# Engineering an antibody Fv against eIF3m

The target is eukaryotic translation initiation factor 3 subunit M (eIF3m) from Schizosaccharomyces pombe.

Target sequence: DDEQSFAFLLEAVKMDNSTADEAVRELVQRAVNSPKYFFFDDIVTLPPVQQLEQSTLQLLGILSGGMTDDYVSWVAENHAHCQHQKFDEDAIARKMKLLTIASLATQAPNNTLSYGDVAKSLKIDENEVELWIIDVIRAGLVEGRMSQLTKTLSIHRSSY

Starting Fv, numbered sequentially along each chain: VH: EVTLKESGPALVKPTQTLTLTCTFSGFSLSTRGVGVGWIRQPPGKALEWLANIYWNDDKYYNPSLKNRLTISKDTSKNQVVLTMTNMDPVDTATYYCARIYYGSYFDYWGQGTMVTVSS VL: DIQMTQSPSSLSASVGDRVTITCLASQSIRSYLAWYQQKPGKAPKLLIYAASSLQSGVPSRFSGSGSGTDYTLTISSLQPEDFATYYCQQSYSTPRTFGGGTKVEIK

A model of the two together, with the target as the first chain:
Amino acid sequence: DDEQSFAFLLEAVKMDNSTADEAVRELVQRAVNSPKYFFFDDIVTLPPVQQLEQSTLQLLGILSGGMTDDYVSWVAENHAHCQHQKFDEDAIARKMKLLTIASLATQAPNNTLSYGDVAKSLKIDENEVELWIIDVIRAGLVEGRMSQLTKTLSIHRSSY
Amino acid sequence: EVTLKESGPALVKPTQTLTLTCTFSGFSLSTRGVGVGWIRQPPGKALEWLANIYWNDDKYYNPSLKNRLTISKDTSKNQVVLTMTNMDPVDTATYYCARIYYGSYFDYWGQGTMVTVSS
Amino acid sequence: DIQMTQSPSSLSASVGDRVTITCLASQSIRSYLAWYQQKPGKAPKLLIYAASSLQSGVPSRFSGSGSGTDYTLTISSLQPEDFATYYCQQSYSTPRTFGGGTKVEIK
């Protein structure tokens, strides 16, 4: 139901470049806060979105092509902006970790991503890595097989 | 071991431009998530934030001084440079550079350099 | 700009005393607050970040608490090396701003 209303809002903004500012801001707020929305190229390129303030455009750029460290640096300078725009800093942080794993998977040599590389990139303990990989697979961003013996993810497909 | 050191002139005349260099070791601005900031402290007074620069070259300035400040980095030299134009005696202060690591706080500071602005 | 008001501006205390320093923000800063210690002629040293998180290498006698606009730094048992000036700093909104400082002196 919420997913259907988001899809209608996205299509409305795509079809009408003169969409009202409040509707454009609602689209962005819902997209950045959603645990299920990951493909920000579709949003960042929309003409009415490009008219938003620079801090918001920076965040959308990070979500479309950046990594966790980009977000951490950005949010450190933008806490008040997030509160004003009702951006959920923790939800976005979680999304960025998932997107970072997806980016690492796409670039992984021999389609093999080590848990150590994931831990370094997310700045987490290696013992937390499998839970994050399960989440990225459940999100549909990566298909693969985990090996606890070798502490690697063998990548079959990456959608990101 | 993380260290930072400020260098620049000790005396500047009013209207001149101040250029300060922060040289650091034990970390690199090629490391994702790292930044360096500048803070000043007039004698006997509170600290005042000036500017931050991050590994990805994002820059942030104190709005009250934005037209006077320029921050830049040279990652290969482990240096950050602050330029402040149109110096005035009220700008007399100790100037510090400090590392920003994965957050909004300054975890390692240089020893500071005193800059006096007078005729 | 968010104004940070520290109190007291100075205090005298003896070794072993419990010391409490307060920092009042002019609007909610949602725990984006750090505490620094500065000894004469030296650079500040980070003690507490995120209002209550202790920086690595800082003794456990230092603690931070508070939320919203009201924040407190506590030294549970003052030691000789703790005589210094203490500053709070908010990182919620640009520009980052510091409190005026609290000087802790030997009694």

All structures and binding outcomes here are computed estimates, and none has been tested by experiment.

## Round 1: VH D58N and VL R30S

The variant carrying VH D58N and VL R30S is predicted to bind the target far worse than its parent, the starting design.

In the parent, VL R30 in CDR-L1 lies against target Q83 and hydrogen-bonds to it, while VH D58 in CDR-H2 makes no consistent contact. The variant cannot be placed reliably on the target, so its contacts are unknown. Losing the long arginine may contribute, but the two mutations cannot be separated. Both are discarded.

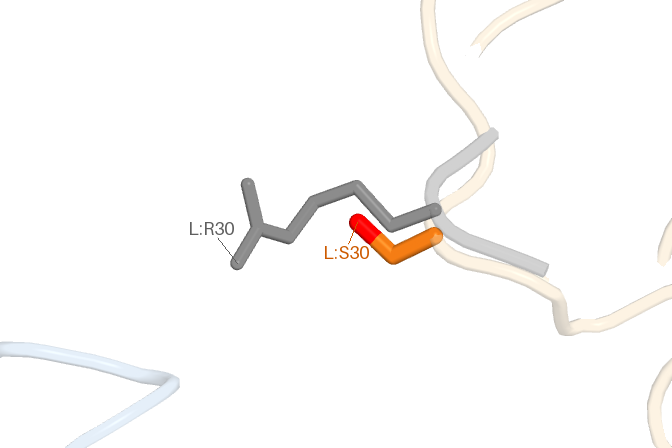
VL R30S, with the parent overlaid on the new pose, the old side chain gray and the new one orange; target residues, elsewhere blue, are too distant to appear. Throughout, dashed lines are the polar contacts of just the one model drawn; some don't hold up in repeat predictions, and the text doesn't count them.

## Round 2: VL R30S and VL S31R

With VL R30S and VL S31R, the binder is expected to bind less tightly than the parent.

The pair shifts an arginine one place along CDR-L1. VL S30 only grazes target Q83, and VL R31, like the serine it replaces, finds no lasting partner. VH S104 gains a hydrogen bond to target H79, which apparently does not compensate. The parent is retained.

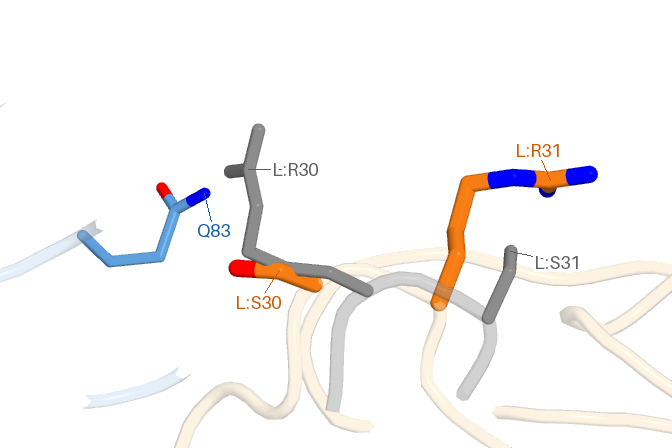
VL R30S and VL S31R, shown with target Q83.

## Round 3: VH T31D and VL R30S

Two mutations are made to the binder: VH T31D and VL R30S. The predicted outcome for binding is an improvement.

VL S30 again gives up most of the contact with target Q83. Neither threonine nor aspartate at VH 31, in CDR-H1, touches the target steadily, but the adjacent VH R32 gains a backbone hydrogen bond with target K123. The aspartate may therefore act indirectly, through loop shape or attraction to the lysine. Both mutations pass into the new parent.

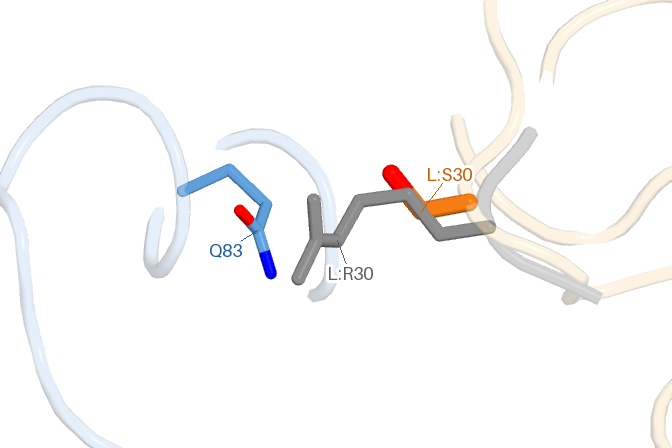
VL R30S, shown with target Q83.

## Round 4: VH D31T and VH R99H

The variant with VH D31T and VH R99H looks, in the model, like a far worse binder than the parent.

Neither VH D31 nor VH R99, at the base of CDR-H3, has a steady target contact, and the variant has no dependable pose. Direct contacts do not explain the loss, although a change in loop support is plausible. The parent stands.

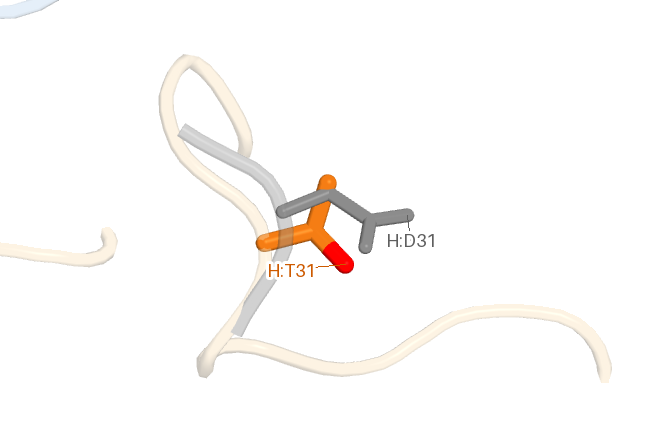
VH D31T, with no target residue near enough to draw.

## Round 5: VH D31T and VL T94H

For the variant combining VH D31T with VL T94H, the prediction is much weaker binding than the parent's.

VL T94 in CDR-L3 sits just within reach of target E77. A histidine ring could crowd this glutamate, which accepts hydrogen bonds from VH N52 and VH Y54 and forms a salt bridge with VL R96. The new pose is too uncertain to confirm this, and the reversion at VH 31 may also contribute. Neither mutation is kept.

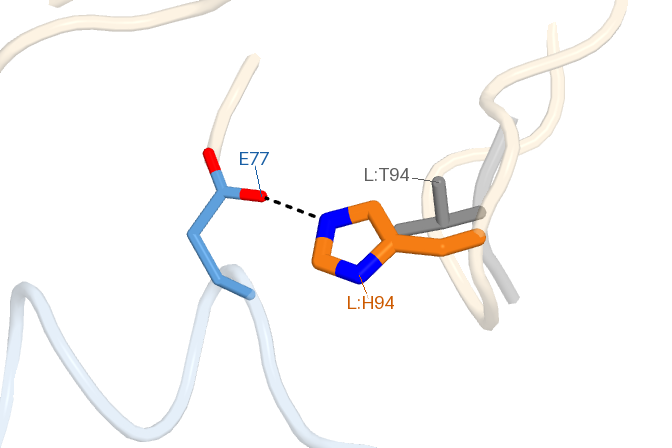
VL T94H, shown with target E77.

## Round 6: VH D31T and VL S91Y

With VH D31T and VL S91Y, the binder is expected to bind far less tightly than the parent.

The small VL S91 in CDR-L3 brushes target A76 and H79. Tyrosine may need more room than this site offers, but no reliable complex emerges, and its effect is confounded with the loss of VH D31. The parent is unchanged.

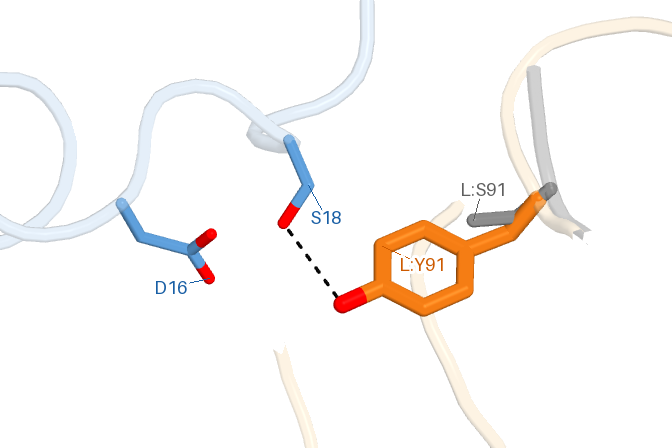
VL S91Y, with the parent overlaid on the new pose and target D16 and S18 drawn.

## Round 7: VH D31T and VL S93N

The binder next receives VH D31T and VL S93N. The computed outcome is a decline in binding.

In CDR-L3, VL N93 rests against target A80, which the serine hardly reaches. Meanwhile, VH R32 loses its backbone hydrogen bond with target K123. That bond arrives with VH D31 and leaves with it, supporting an indirect role for the aspartate. Added packing at one site does not ensure a net gain, and the variant is dropped.

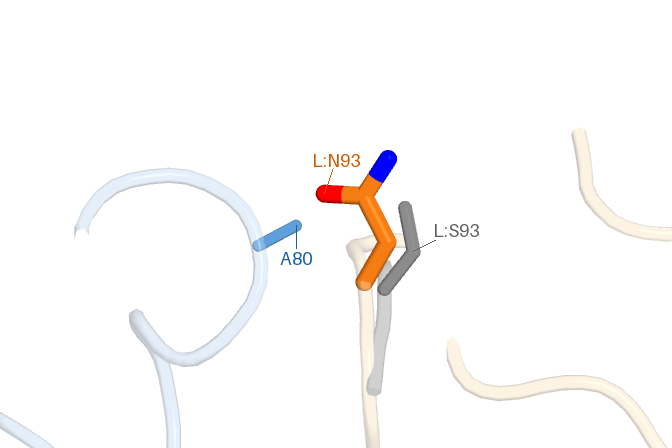
VL S93N, shown with target A80.

## Round 8: VH D31T and VH N56S

As modeled, the variant with VH D31T and VH N56S looks like a much poorer binder than the parent.

VH N56 in CDR-H2 makes only marginal contact with target D70, and the variant's placement is uncertain. So slight a contact hardly explains the loss. Every reversion of VH D31 so far accompanies a decline, suggesting a shared cause, although none tests it alone. The parent is retained.

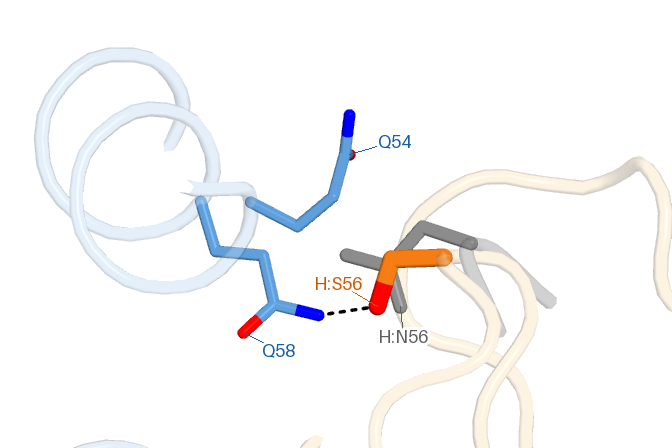
VH N56S, with the parent overlaid on the new pose and target Q54 and Q58 drawn.

## Round 9: VH I100L, VH Y102L and VH S104G

The variant carrying VH I100L, VH Y102L and VH S104G is predicted to bind the target better than the parent.

All three lie in CDR-H3. VH Y102 packs against target V72 and K123, whereas the leucine has no steady contact. Glycine at VH 104 keeps only a trace of the serine's contact with target A76, and VH 100 has no consistent partner in either form.

These reduced contacts do not explain the gain. A smaller side chain and a flexible glycine may let the loop settle with less strain. All three mutations are carried forward.

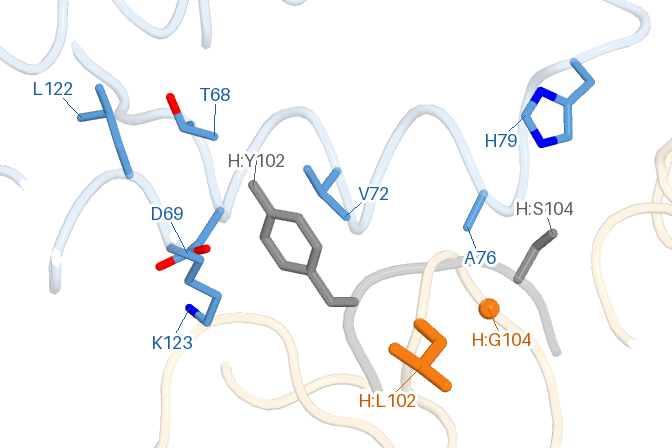
VH Y102L and VH S104G among target residues including D69, V72, A76, H79 and K123.

## Round 10: VH D31T, VH L102Y and VH G104S

With VH D31T, VH L102Y and VH G104S, binding is expected to be far weaker than the parent's.

VH Y102 regains packing against target D69, V72 and K123 and hydrogen-bonds to D69. VH S104 hydrogen-bonds to the backbone of target A76, while VH 31 still has no steady partner. The richer contacts do not account for the result, which could reflect loop strain, the loss of VH D31, or both. The parent stands.

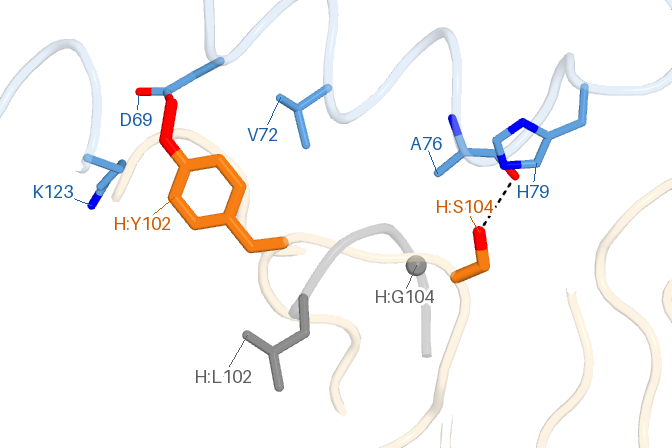
VH L102Y and VH G104S, shown with target D69, V72, A76, H79 and K123.

## Round 11: VH W55K, VH Y101D, VL Y32H and VL Y92K

Four mutations are made together: VH W55K, VH Y101D, VL Y32H and VL Y92K. The predicted outcome for binding is a steep decline.

In the parent, VH W55 lies against target D69 and D70 and hydrogen-bonds to S73. VL Y32 packs against target H79 and hydrogen-bonds to it and to E89. VL Y92 covers target H79, A80 and Q83, with a backbone-to-backbone hydrogen bond to A80. VH Y101 merely skims target K123.

The variant has no trustworthy pose. Broad aromatic rings probably fit this helical surface better than flexible lysines or a smaller histidine, though no single mutation can be blamed. The set is rejected.

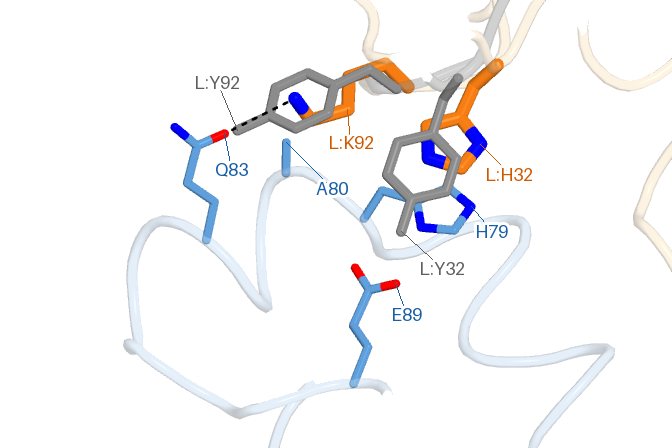
VL Y92K and VL Y32H, shown with target H79, A80, Q83 and E89.

## Round 12: VH G35A, VH Y101D, VH G103Y and VL S30Y

The variant with VH G35A, VH Y101D, VH G103Y and VL S30Y looks, by prediction, like a better binder than the parent.

VL Y30 packs against target Q83, restoring reach that serine lacks. In CDR-H3, VH D101 loses the tyrosine's faint contact with target K123, but VH L102 now packs against that lysine. VH Y103, like the glycine before it, only grazes target A76, and VH 35 still makes no steady contact.

The new packing plausibly helps, but the credit belongs to the group. VH Y101D is tolerated here, which suggests that the other mutations drive the loss in round 11. All four enter the parent.

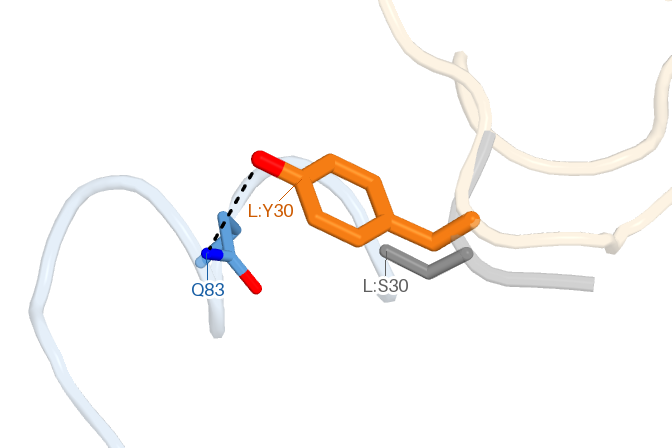
VL S30Y, shown with target Q83.

## Round 13: VH G33Y, VH W55N and VL Y92R

For the variant combining VH G33Y, VH W55N and VL Y92R, the prediction is far worse binding than the parent's.

VH G33 lightly touches target D69 and S73, where a tyrosine may not fit. The other mutations remove the VH W55 ring from target D69, D70 and S73, and the VL Y92 ring from target H79, A80 and Q83. No reliable pose remains. As in round 11, these two aromatics appear important, although neither is tested alone. The parent is kept.

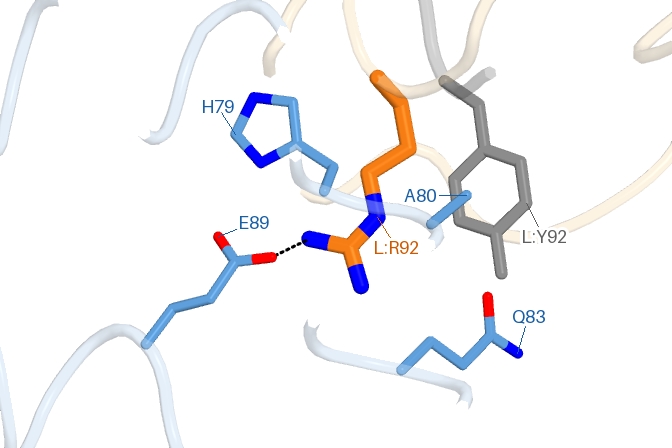
VL Y92R, shown with target H79, A80, Q83 and E89.

## Round 14: VH R32N

With VH R32N, the binder is expected to bind less tightly than the parent.

VH R32 in CDR-H1 forms salt bridges with target D69 and D70. Asparagine still packs against target D69 and hydrogen-bonds to it, and VH N56 gains a hydrogen bond to target D70. This single mutation suggests that neutral hydrogen bonds cannot replace a long, positively charged side chain at the acidic pair. Arginine stays.

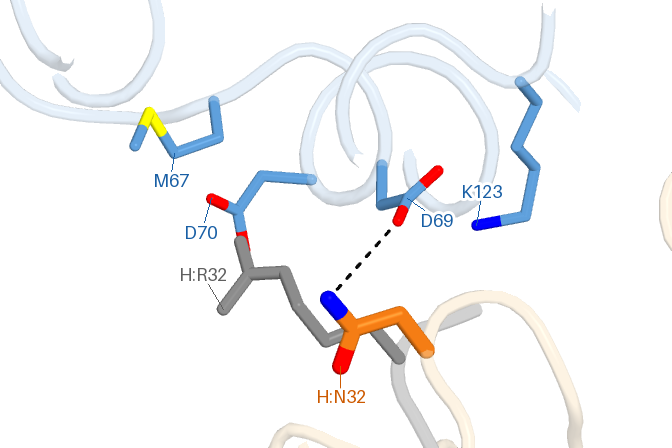
VH R32N, shown with target M67, D69, D70 and K123.

## The final design

The best design comes from round 12 and is predicted to bind far better than the starting Fv. It carries T31D, G35A, I100L, Y101D, Y102L, G103Y and S104G in VH, and R30Y in VL.

Final sequence: VH: EVTLKESGPALVKPTQTLTLTCTFSGFSLSDRGVAVGWIRQPPGKALEWLANIYWNDDKYYNPSLKNRLTISKDTSKNQVVLTMTNMDPVDTATYYCARLDLYGYFDYWGQGTMVTVSS VL: DIQMTQSPSSLSASVGDRVTITCLASQSIYSYLAWYQQKPGKAPKLLIYAASSLQSGVPSRFSGSGSGTDYTLTISSLQPEDFATYYCQQSYSTPRTFGGGTKVEIK

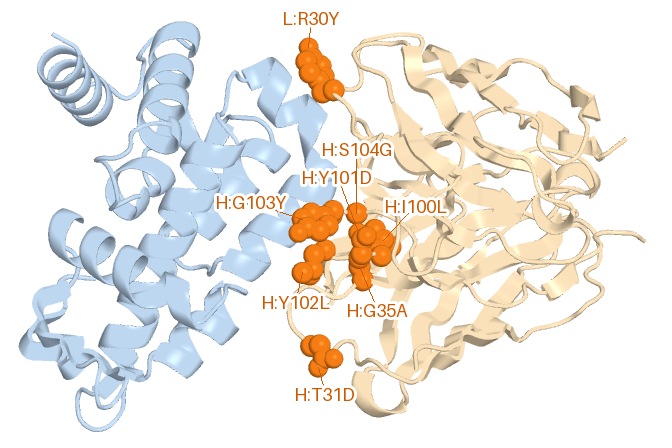
The final complex, with the target pale blue, the binder pale orange and side chains that differ from the start as orange spheres.

## What the target wants from a binder

The predictions favor arginines opposite the target's acidic groups: VH R32 at D69 and D70, and VL R96 at E77. Target E77 also takes hydrogen bonds from VH N52 and VH Y54 and packing from VH Y60.

They also favor aromatic rings along the helical surface: VH W55 at target D69, D70 and S73, VL Y32 at target H79 and E89, and VL Y92 and VL Y30 around target Q83. Aspartate at VH 31, leucine at VH 102 and glycine at VH 104 accompany better predicted binding, though only ever changed alongside other positions.

The models disfavor replacing VH R32 with neutral asparagine or exchanging the contacting aromatics together for polar or charged residues. More tentatively, they argue against bulky rings at VH 33, VL 91 and VL 94. Extra contacts alone are a poor guide, since several variants gain them while predicted binding falls.